# Mutating a minibinder against a Mesorhizobium DUF4279 protein

Target, a DUF4279 domain-containing protein from Mesorhizobium: MSPRPSLRFFGDTLDPQEISRQLACAPTTAERKGDLMGPKRNIIARTGGWKLSFVEGQGDQLDRQISRLLAATVASSEVWKHLTQAFEADVFCGVWLDEPMQGLSLEPATLAELGLRGLRLELDIYYSDPTDPEE

Starting minibinder, 71 residues: GRLRRLLREIRFILAKIIPNSEDEEDREEAEELFDVVELIAFSKDDIEDYKDSVKDLGDAFKELYEILDGV

In silico complex, binder last:
């Protein structure tokens, strides 16, 4: 999947509606610990989660996608500090390399947005040989 | 550790399936399984508690394997 950052919170005591209220933002997905999940609704959520995923639209660089993701939330710095102290929180992105060597950059303003909120950037970086399939 | 690496590999496979699925229902199932794996990875449960989650994932992956085999 192309770069698609998500804002994530996890924790055993996480109440998705409370997170949404404090961030003035509805999540893409959310679960309480103990909720039933999976195609057959038979897998128990091992912890609570609240995730907001950027919807593909502009094809921007990761930097701008992170800024837009955070701009979808409305909260004071004190609210952010409390949330990131109470829960495991990050901005997560899977990055699929088209070539063995590729770079990416984040502008100082974007790094500041993450740092001021107490959010780390978590990247899963993958490269798979594109020799198959040929289309 | 080894469990953390395995969970990352599973997420990698699911993330590859999601954008390449022709069937929206299959894509949605893979996305939900991705979410399940995320919740396991951030769980603070003991290793014994993981056994039930691994069993449930194994059942779900059996279905996913049939989808991949049918492609």
């Amino acid at each position: 999947m192309s770069p698609r950052p998500s804002l994530r919170f996890f924790g055993d005591t996480l109440d998705p509606q409370e997170i949404s209220r404090q961030l003035a933002c509805a999540p893409t997905t959310a679960e309480r610990k103990g909720d039933l999940m999976g195609p057959k609704r038979n897998i128990i959520a091992r912890t609570g989660g609240w995730k907001l995923s950027f919807v593909e639209g502009q094809g921007d660089q990761l930097d701008r996608q992170i800024s837009r993701l955070l701009a979808a939330t409305v909260a004071s710095s004190e609210v952010w500090k409390h949330l990131t102290q109470a829960f495991e929180a990050d901005v997560f992105c899977g990055v699929w390399l088209d070539e063995p060597m590729q770079g990416l950059s984040l502008e100082p303003a974007t790094l500041a947005e993450l740092g001021l909120r107490g959010l780390r950037l978590e990247l899963d970086i993958y490269y798979s040989d594109p020799t198959d399939p040929e289309e | 550790g080894r469990l953390r690496r395995l969970l990352r590999e599973i997420r990698f496979i699911l993330a590859k399936i999601i954008p390449n699925s022709e069937d929206e229902e299959d894509r949605e199932e893979a996305e939900e399984l991705f979410d399940v794996v995320e919740l396991i990875a951030f769980s603070k449960d003991d290793i014994e508690d993981y056994k039930d989650s691994v069993k449930d994932l194994g059942d779900a992956f059996k279905e996913l394997y049939e989808i991949l085999d049918g492609v």

The site spanned several target strands and loops. Binder helix 1 lay against target Trp96, Asp124 and Tyr126. Helix 2 crossed target Phe10, Met37 and Ile43, among charged neighbours including Arg8, Glu31, Lys51 and Glu88. The binder's following loop and helix 3 reached target Arg46.

All structures were computed rather than measured, as was each verdict on whether binding rose, fell or held. Each mutant was built from and compared with the parent sequence, meaning the best design at that point.

## Mutant 1

The variant with arginine 8 to lysine and valine 36 to glutamine was compared with the parent sequence, and its predicted binding was worse. Binder Arg8 in helix 1 had formed a salt bridge with target Asp124, while Val36 in helix 2 had rested on target Met37 and Ile43. A polar amide may have suited that greasy patch poorly, but the mutant could not be placed reliably, and neither mutation was tested alone. Both were dropped.

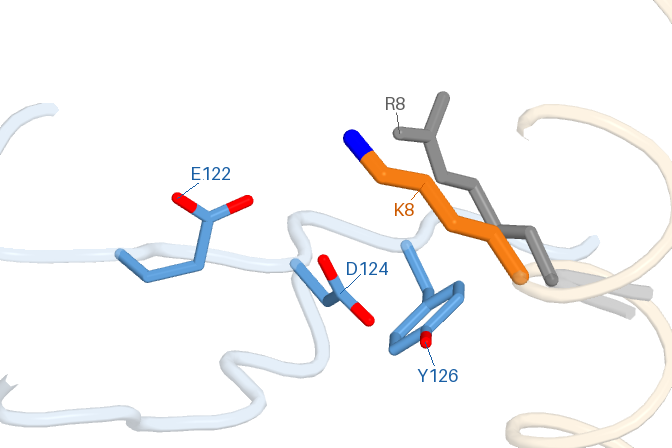
Arginine 8 to lysine near target Glu122, Asp124 and Tyr126, with the old side chain gray, the new one orange and target residues blue. Each close-up shows one of several predicted models, with close polar atoms joined by dashes; the description keeps to bonds found in a majority of the models.

## Mutant 2

With arginine 11 to lysine and lysine 16 to glutamate, engagement with the target was predicted to be preserved. In helix 1, Lys11 maintained the salt bridge to target Asp124, and Glu16 still lay against target Trp96, adding a hydrogen bond. That ring apparently tolerated a neighbour of either charge. Neither mutation was kept.

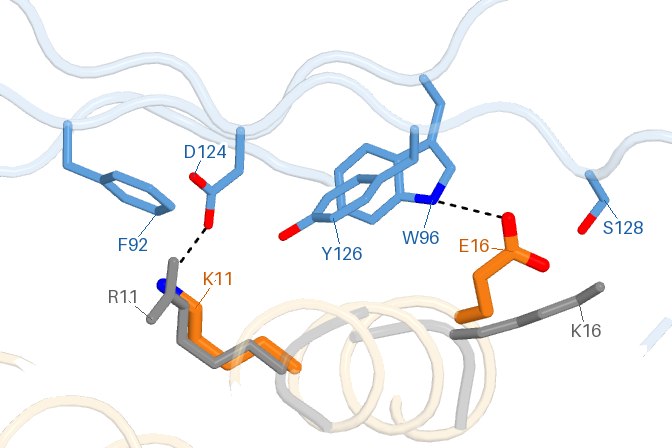
Arginine 11 to lysine and lysine 16 to glutamate, near target Trp96, Asp124 and Tyr126.

## Mutant 3

The binder was altered by aspartate 45 to glutamate, and its modelled grip stayed about the same. The longer loop residue paired with target Lys33 as well as Arg46, but binder Arg8 lost its salt bridge to target Asp124, possibly offsetting the gain. The parent sequence stood.

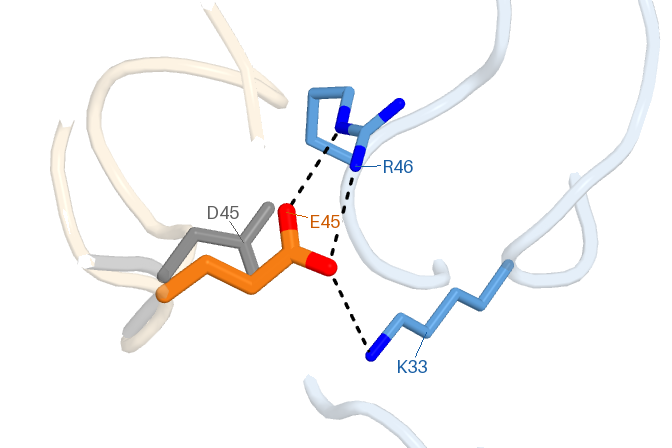
Aspartate 45 to glutamate beside target Lys33 and Arg46.

## Mutant 4

Glutamate 32 to tyrosine with aspartate 35 to histidine made predicted binding neither tighter nor looser. In helix 2, Tyr32 traded a salt bridge with target Arg41 for packing against that residue and target Ile43. Binder His35 replaced a like-charge encounter with target Glu31 by a hydrogen bond, but gave up the salt bridge to target Lys51. The exchanges seemed to balance, and neither was kept.

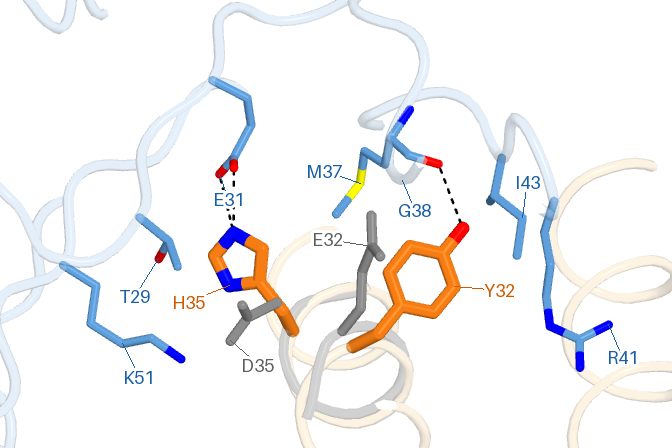
Glutamate 32 to tyrosine and aspartate 35 to histidine, among target Glu31, Met37, Arg41 and Lys51.

## Mutant 5

The aspartate 35 to leucine variant was set against the parent sequence, and its computed binding was equivalent. Leucine settled against target Thr29, Ala30 and Met37. Removing the charge ended both attraction to target Lys51 and repulsion from target Glu31, which may explain the even result. Binder Asp35 stayed.

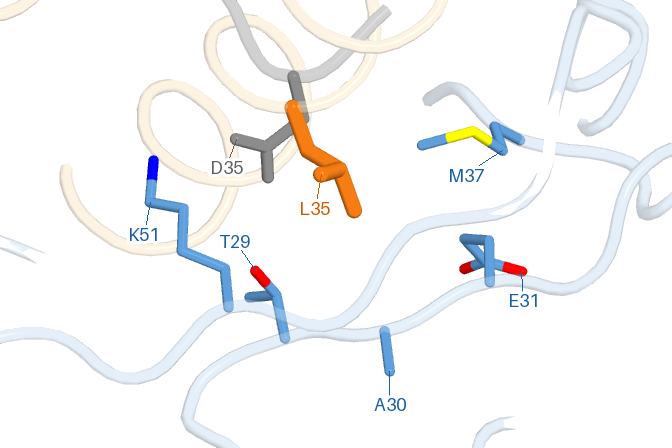
Aspartate 35 to leucine near target Thr29, Ala30, Glu31, Met37 and Lys51.

## Mutant 6

When the binder took on phenylalanine 42 to histidine and aspartate 45 to glutamate, its predicted engagement was enhanced. At the end of helix 2, Phe42 had leaned on target Arg8, Phe10 and Glu88. Histidine retained packing against the latter two and hydrogen-bonded to target Arg8 and Glu88, suggesting that a polar ring better suited this partly charged patch.

Binder Glu45 again bridged target Lys33 and Arg46. Since it had made no clear difference alone, histidine probably supplied the gain. Both mutations entered the parent sequence.

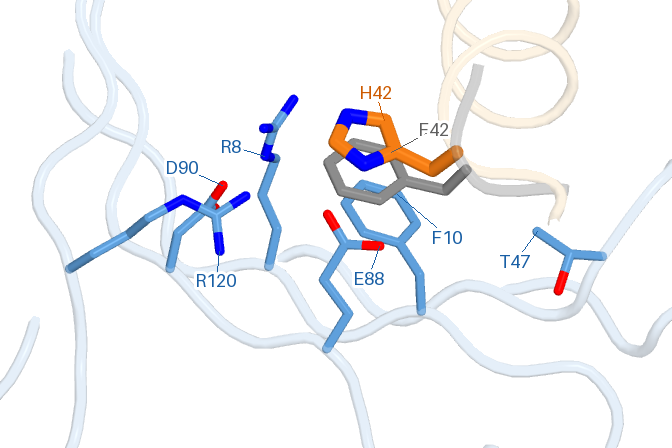
Phenylalanine 42 to histidine among target Arg8, Phe10 and Glu88.

## Mutant 7

Arginine 11 to asparagine and glutamate 63 to leucine were introduced, leaving the modelled grip much as it was. Binder Asn11 lost the salt bridge to target Asp124, and Leu63 in helix 3 exchanged one with target Lys40 for contact with target Pro39. New contacts elsewhere, including binder Arg8 with target Glu122, may have compensated. Neither mutation was retained.

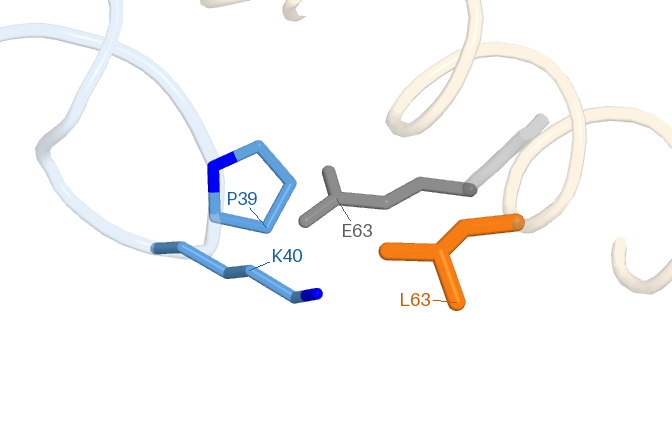
Glutamate 63 to leucine beside target Pro39 and Lys40.

## Mutant 8

Alanine 15 to aspartate with aspartate 35 to glycine was predicted to make a looser binder. Binder Ala15 had grazed target Trp96, and binder Asp35 had paired with target Lys51. No dependable model of the complex emerged. Glycine may have destabilised helix 2, or the short acid may have fitted poorly beside the tryptophan. Both were discarded.

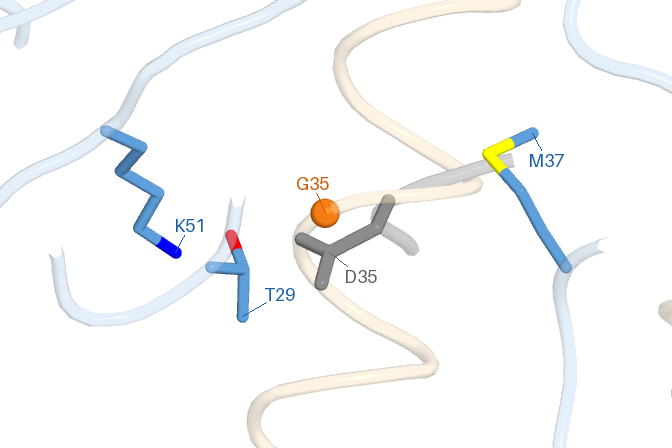
Aspartate 35 to glycine near target Thr29, Met37 and Lys51.

## Mutant 9

The variant with isoleucine 40 to methionine and serine 43 to threonine was assessed, and its predicted binding matched that of the parent sequence. Met40 in helix 2 only brushed target Arg46, where isoleucine had packed. In the binder's loop, Thr43 conserved serine's hydroxyl and its hydrogen bond to that arginine's backbone, which probably limited the effect. Neither was adopted.

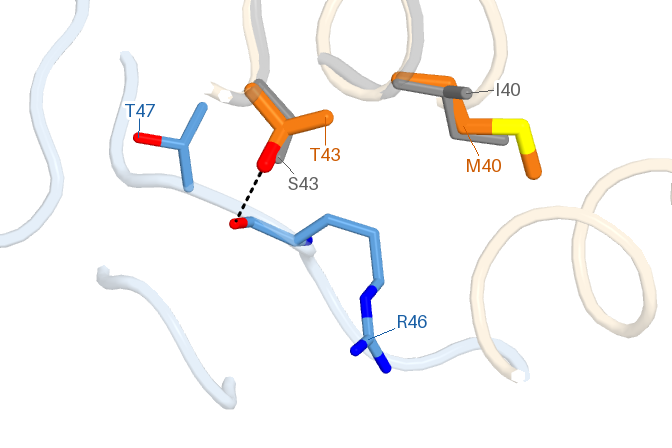
Serine 43 to threonine and isoleucine 40 to methionine, beside target Arg46 and Thr47.

## Mutant 10

With arginine 8 to tryptophan, engagement was expected to be preserved. Binder Arg8 by then made only glancing contact with target Asp124, whereas tryptophan lay against target Tyr126. Meanwhile binder Glu38 lost its contacts with target Phe10 and Lys51, perhaps cancelling the aromatic gain. The parent sequence was unchanged.

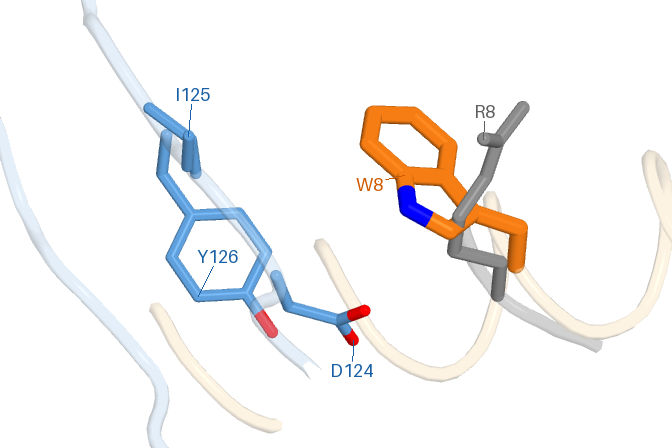
Arginine 8 to tryptophan near target Asp124, Ile125 and Tyr126.

## Mutant 11

The binder was altered by glutamate 29 to leucine and lysine 44 to tyrosine, and its predicted grip loosened greatly. Glu29 in helix 2 had rested on target Pro39, while Lys44 in the binder's loop had no lasting target partner. These sparse contacts did not explain so large a loss, and the mutant's placement was uncertain. Both mutations were dropped.

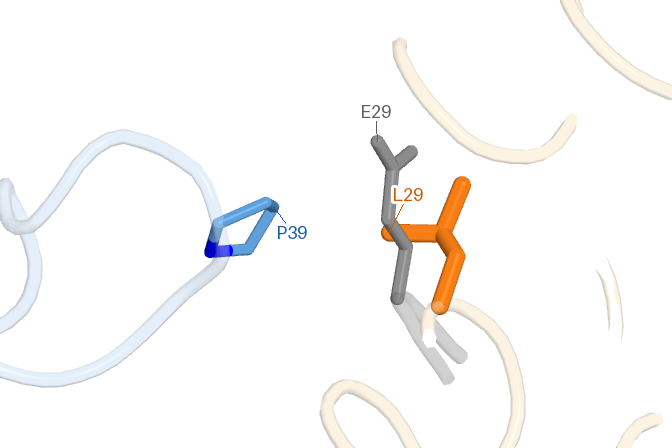
Glutamate 29 to leucine beside target Pro39.

## Mutant 12

Tyrosine 50 to asparagine was computed to make a tighter binder. The tyrosine, in a binder loop, had made no consistent target contact, whereas asparagine hydrogen-bonded to target Arg46. Binder Ser53 lost its own hydrogen bond to that arginine, and binder Asp35 gained one to target Thr29. The compact amide may have offered the arginine a better-placed acceptor. The mutation was carried forward.

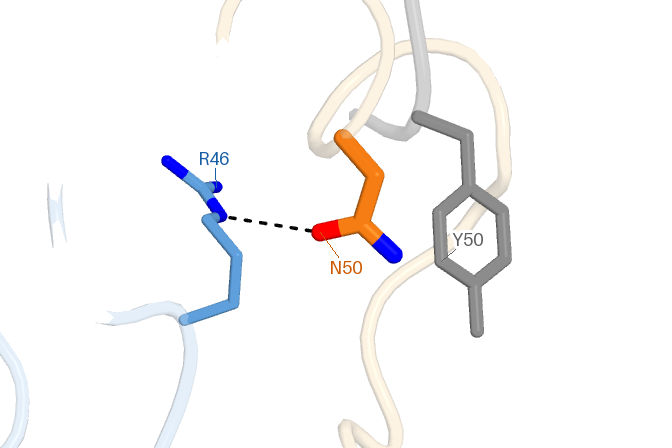
Tyrosine 50 to asparagine beside target Arg46.

## Mutant 13

The leucine 39 to asparagine variant was compared with the parent sequence, and its predicted binding was better. Leu39 in helix 2 had nestled among target Phe10, Glu31, Met37, Ala45 and Thr47. Asparagine still touched target Met37 and Ala45, while hydrogen-bonding to target Glu31 and the backbone of target Arg46 and Thr47. It plausibly satisfied polar groups that leucine had merely covered. Asn39 joined the parent sequence.

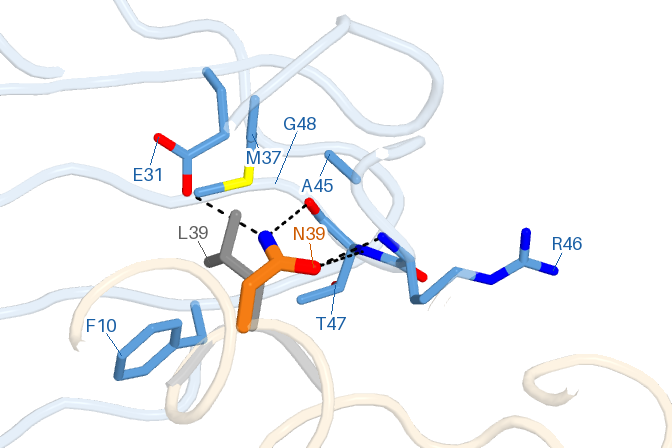
Leucine 39 to asparagine among target Glu31, Met37, Ala45, Arg46 and Thr47.

## Mutant 14

When the binder took on aspartate 35 to lysine and serine 43 to leucine, its predicted engagement was severely impaired. Lysine put a positive charge where the acid had paired with target Lys51, and leucine removed the hydroxyl from a position that had hydrogen-bonded to the backbone of target Arg46. Either could have been responsible, but there was no trustworthy bound structure to inspect. Both were rejected.

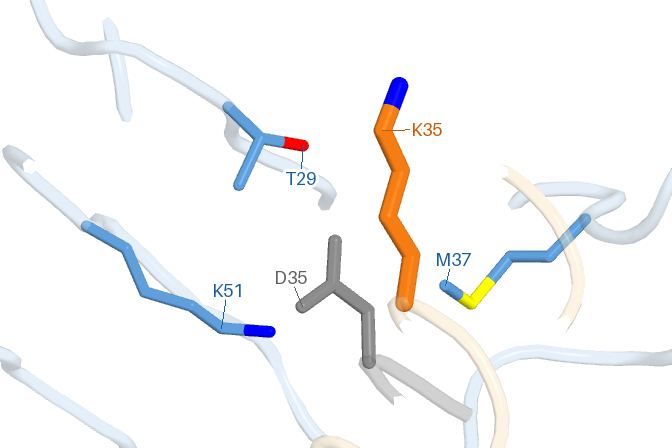
Aspartate 35 to lysine near target Thr29, Met37 and Lys51.

## Mutant 15

Lysine 16 to tyrosine was introduced, and the modelled grip held about level. Tyrosine lay against target Trp96 as lysine had, so the ring seemingly offered little beyond lysine's hydrocarbon stem. Binder Lys16 remained.

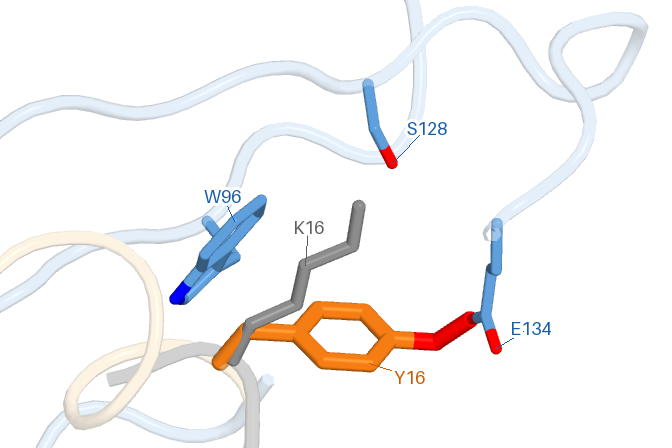
Lysine 16 to tyrosine near target Trp96, Ser128 and Glu134.

## Mutant 16

Arginine 11 to lysine with isoleucine 40 to phenylalanine was predicted to make a tighter binder. Binder Lys11 conserved the salt bridge to target Asp124. Binder Phe40 pressed against target Ile43 and Arg46, where isoleucine had by then only skimmed the arginine. Fuller packing was a plausible cause, although neither mutation was tested alone and other contacts also shifted. Both were kept.

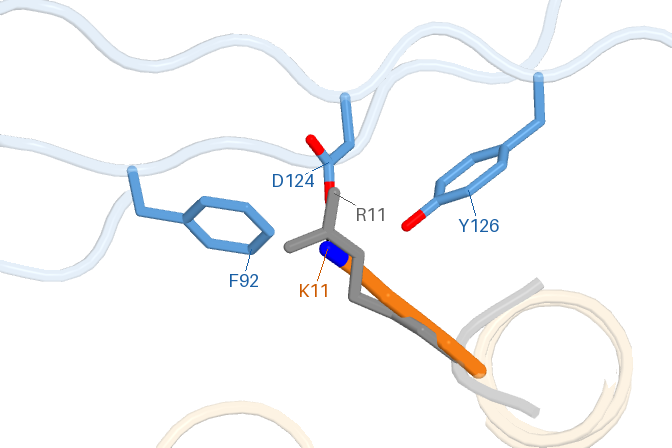
Arginine 11 to lysine near target Phe92, Asp124 and Tyr126.

## The resulting design and the target's preferences

Mutant 16 was the best design overall: GRLRRLLREIKFILAKIIPNSEDEEDREEAEELFDVVENFAHSKEDIEDNKDSVKDLGDAFKELYEILDGV

It differed from the start at Lys11, Asn39, Phe40, His42, Glu45 and Asn50, and its predicted binding was far better.

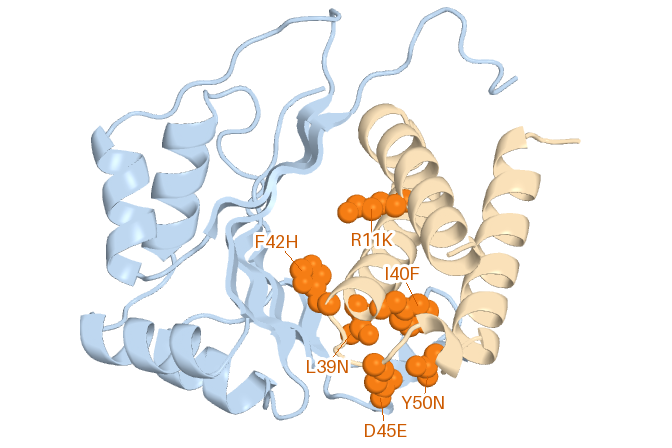
The whole final complex, with the target pale blue, the binder pale orange and side chains that differ from the start as orange spheres.

The predictions favored well-placed polar groups along binder helix 2 and the following loop: an amide at 39 for target Glu31 and the nearby backbone, a polar ring at 42 for target Arg8 and Glu88, and a compact amide at 50 beside target Arg46, though this last contact ended as packing. The best design also surrounded that arginine with an aromatic ring at 40, a small hydroxyl at 43 and an acid at 45. Binder Val36 and Phe12 supplied nonpolar contacts, the former with target Met37 and Ile43, the latter with target Trp96 and Tyr126.

Binder positions 8, 11, 16 and 63 each tolerated some change, and new aromatic rings at 8 or 16 brought no predicted gain. The warnings all came from paired mutations, so each was tentative: the predictions favored avoiding glycine or lysine at 35, glutamine at 36, aspartate at 15, leucine at 43, and leucine at 29 combined with tyrosine at 44.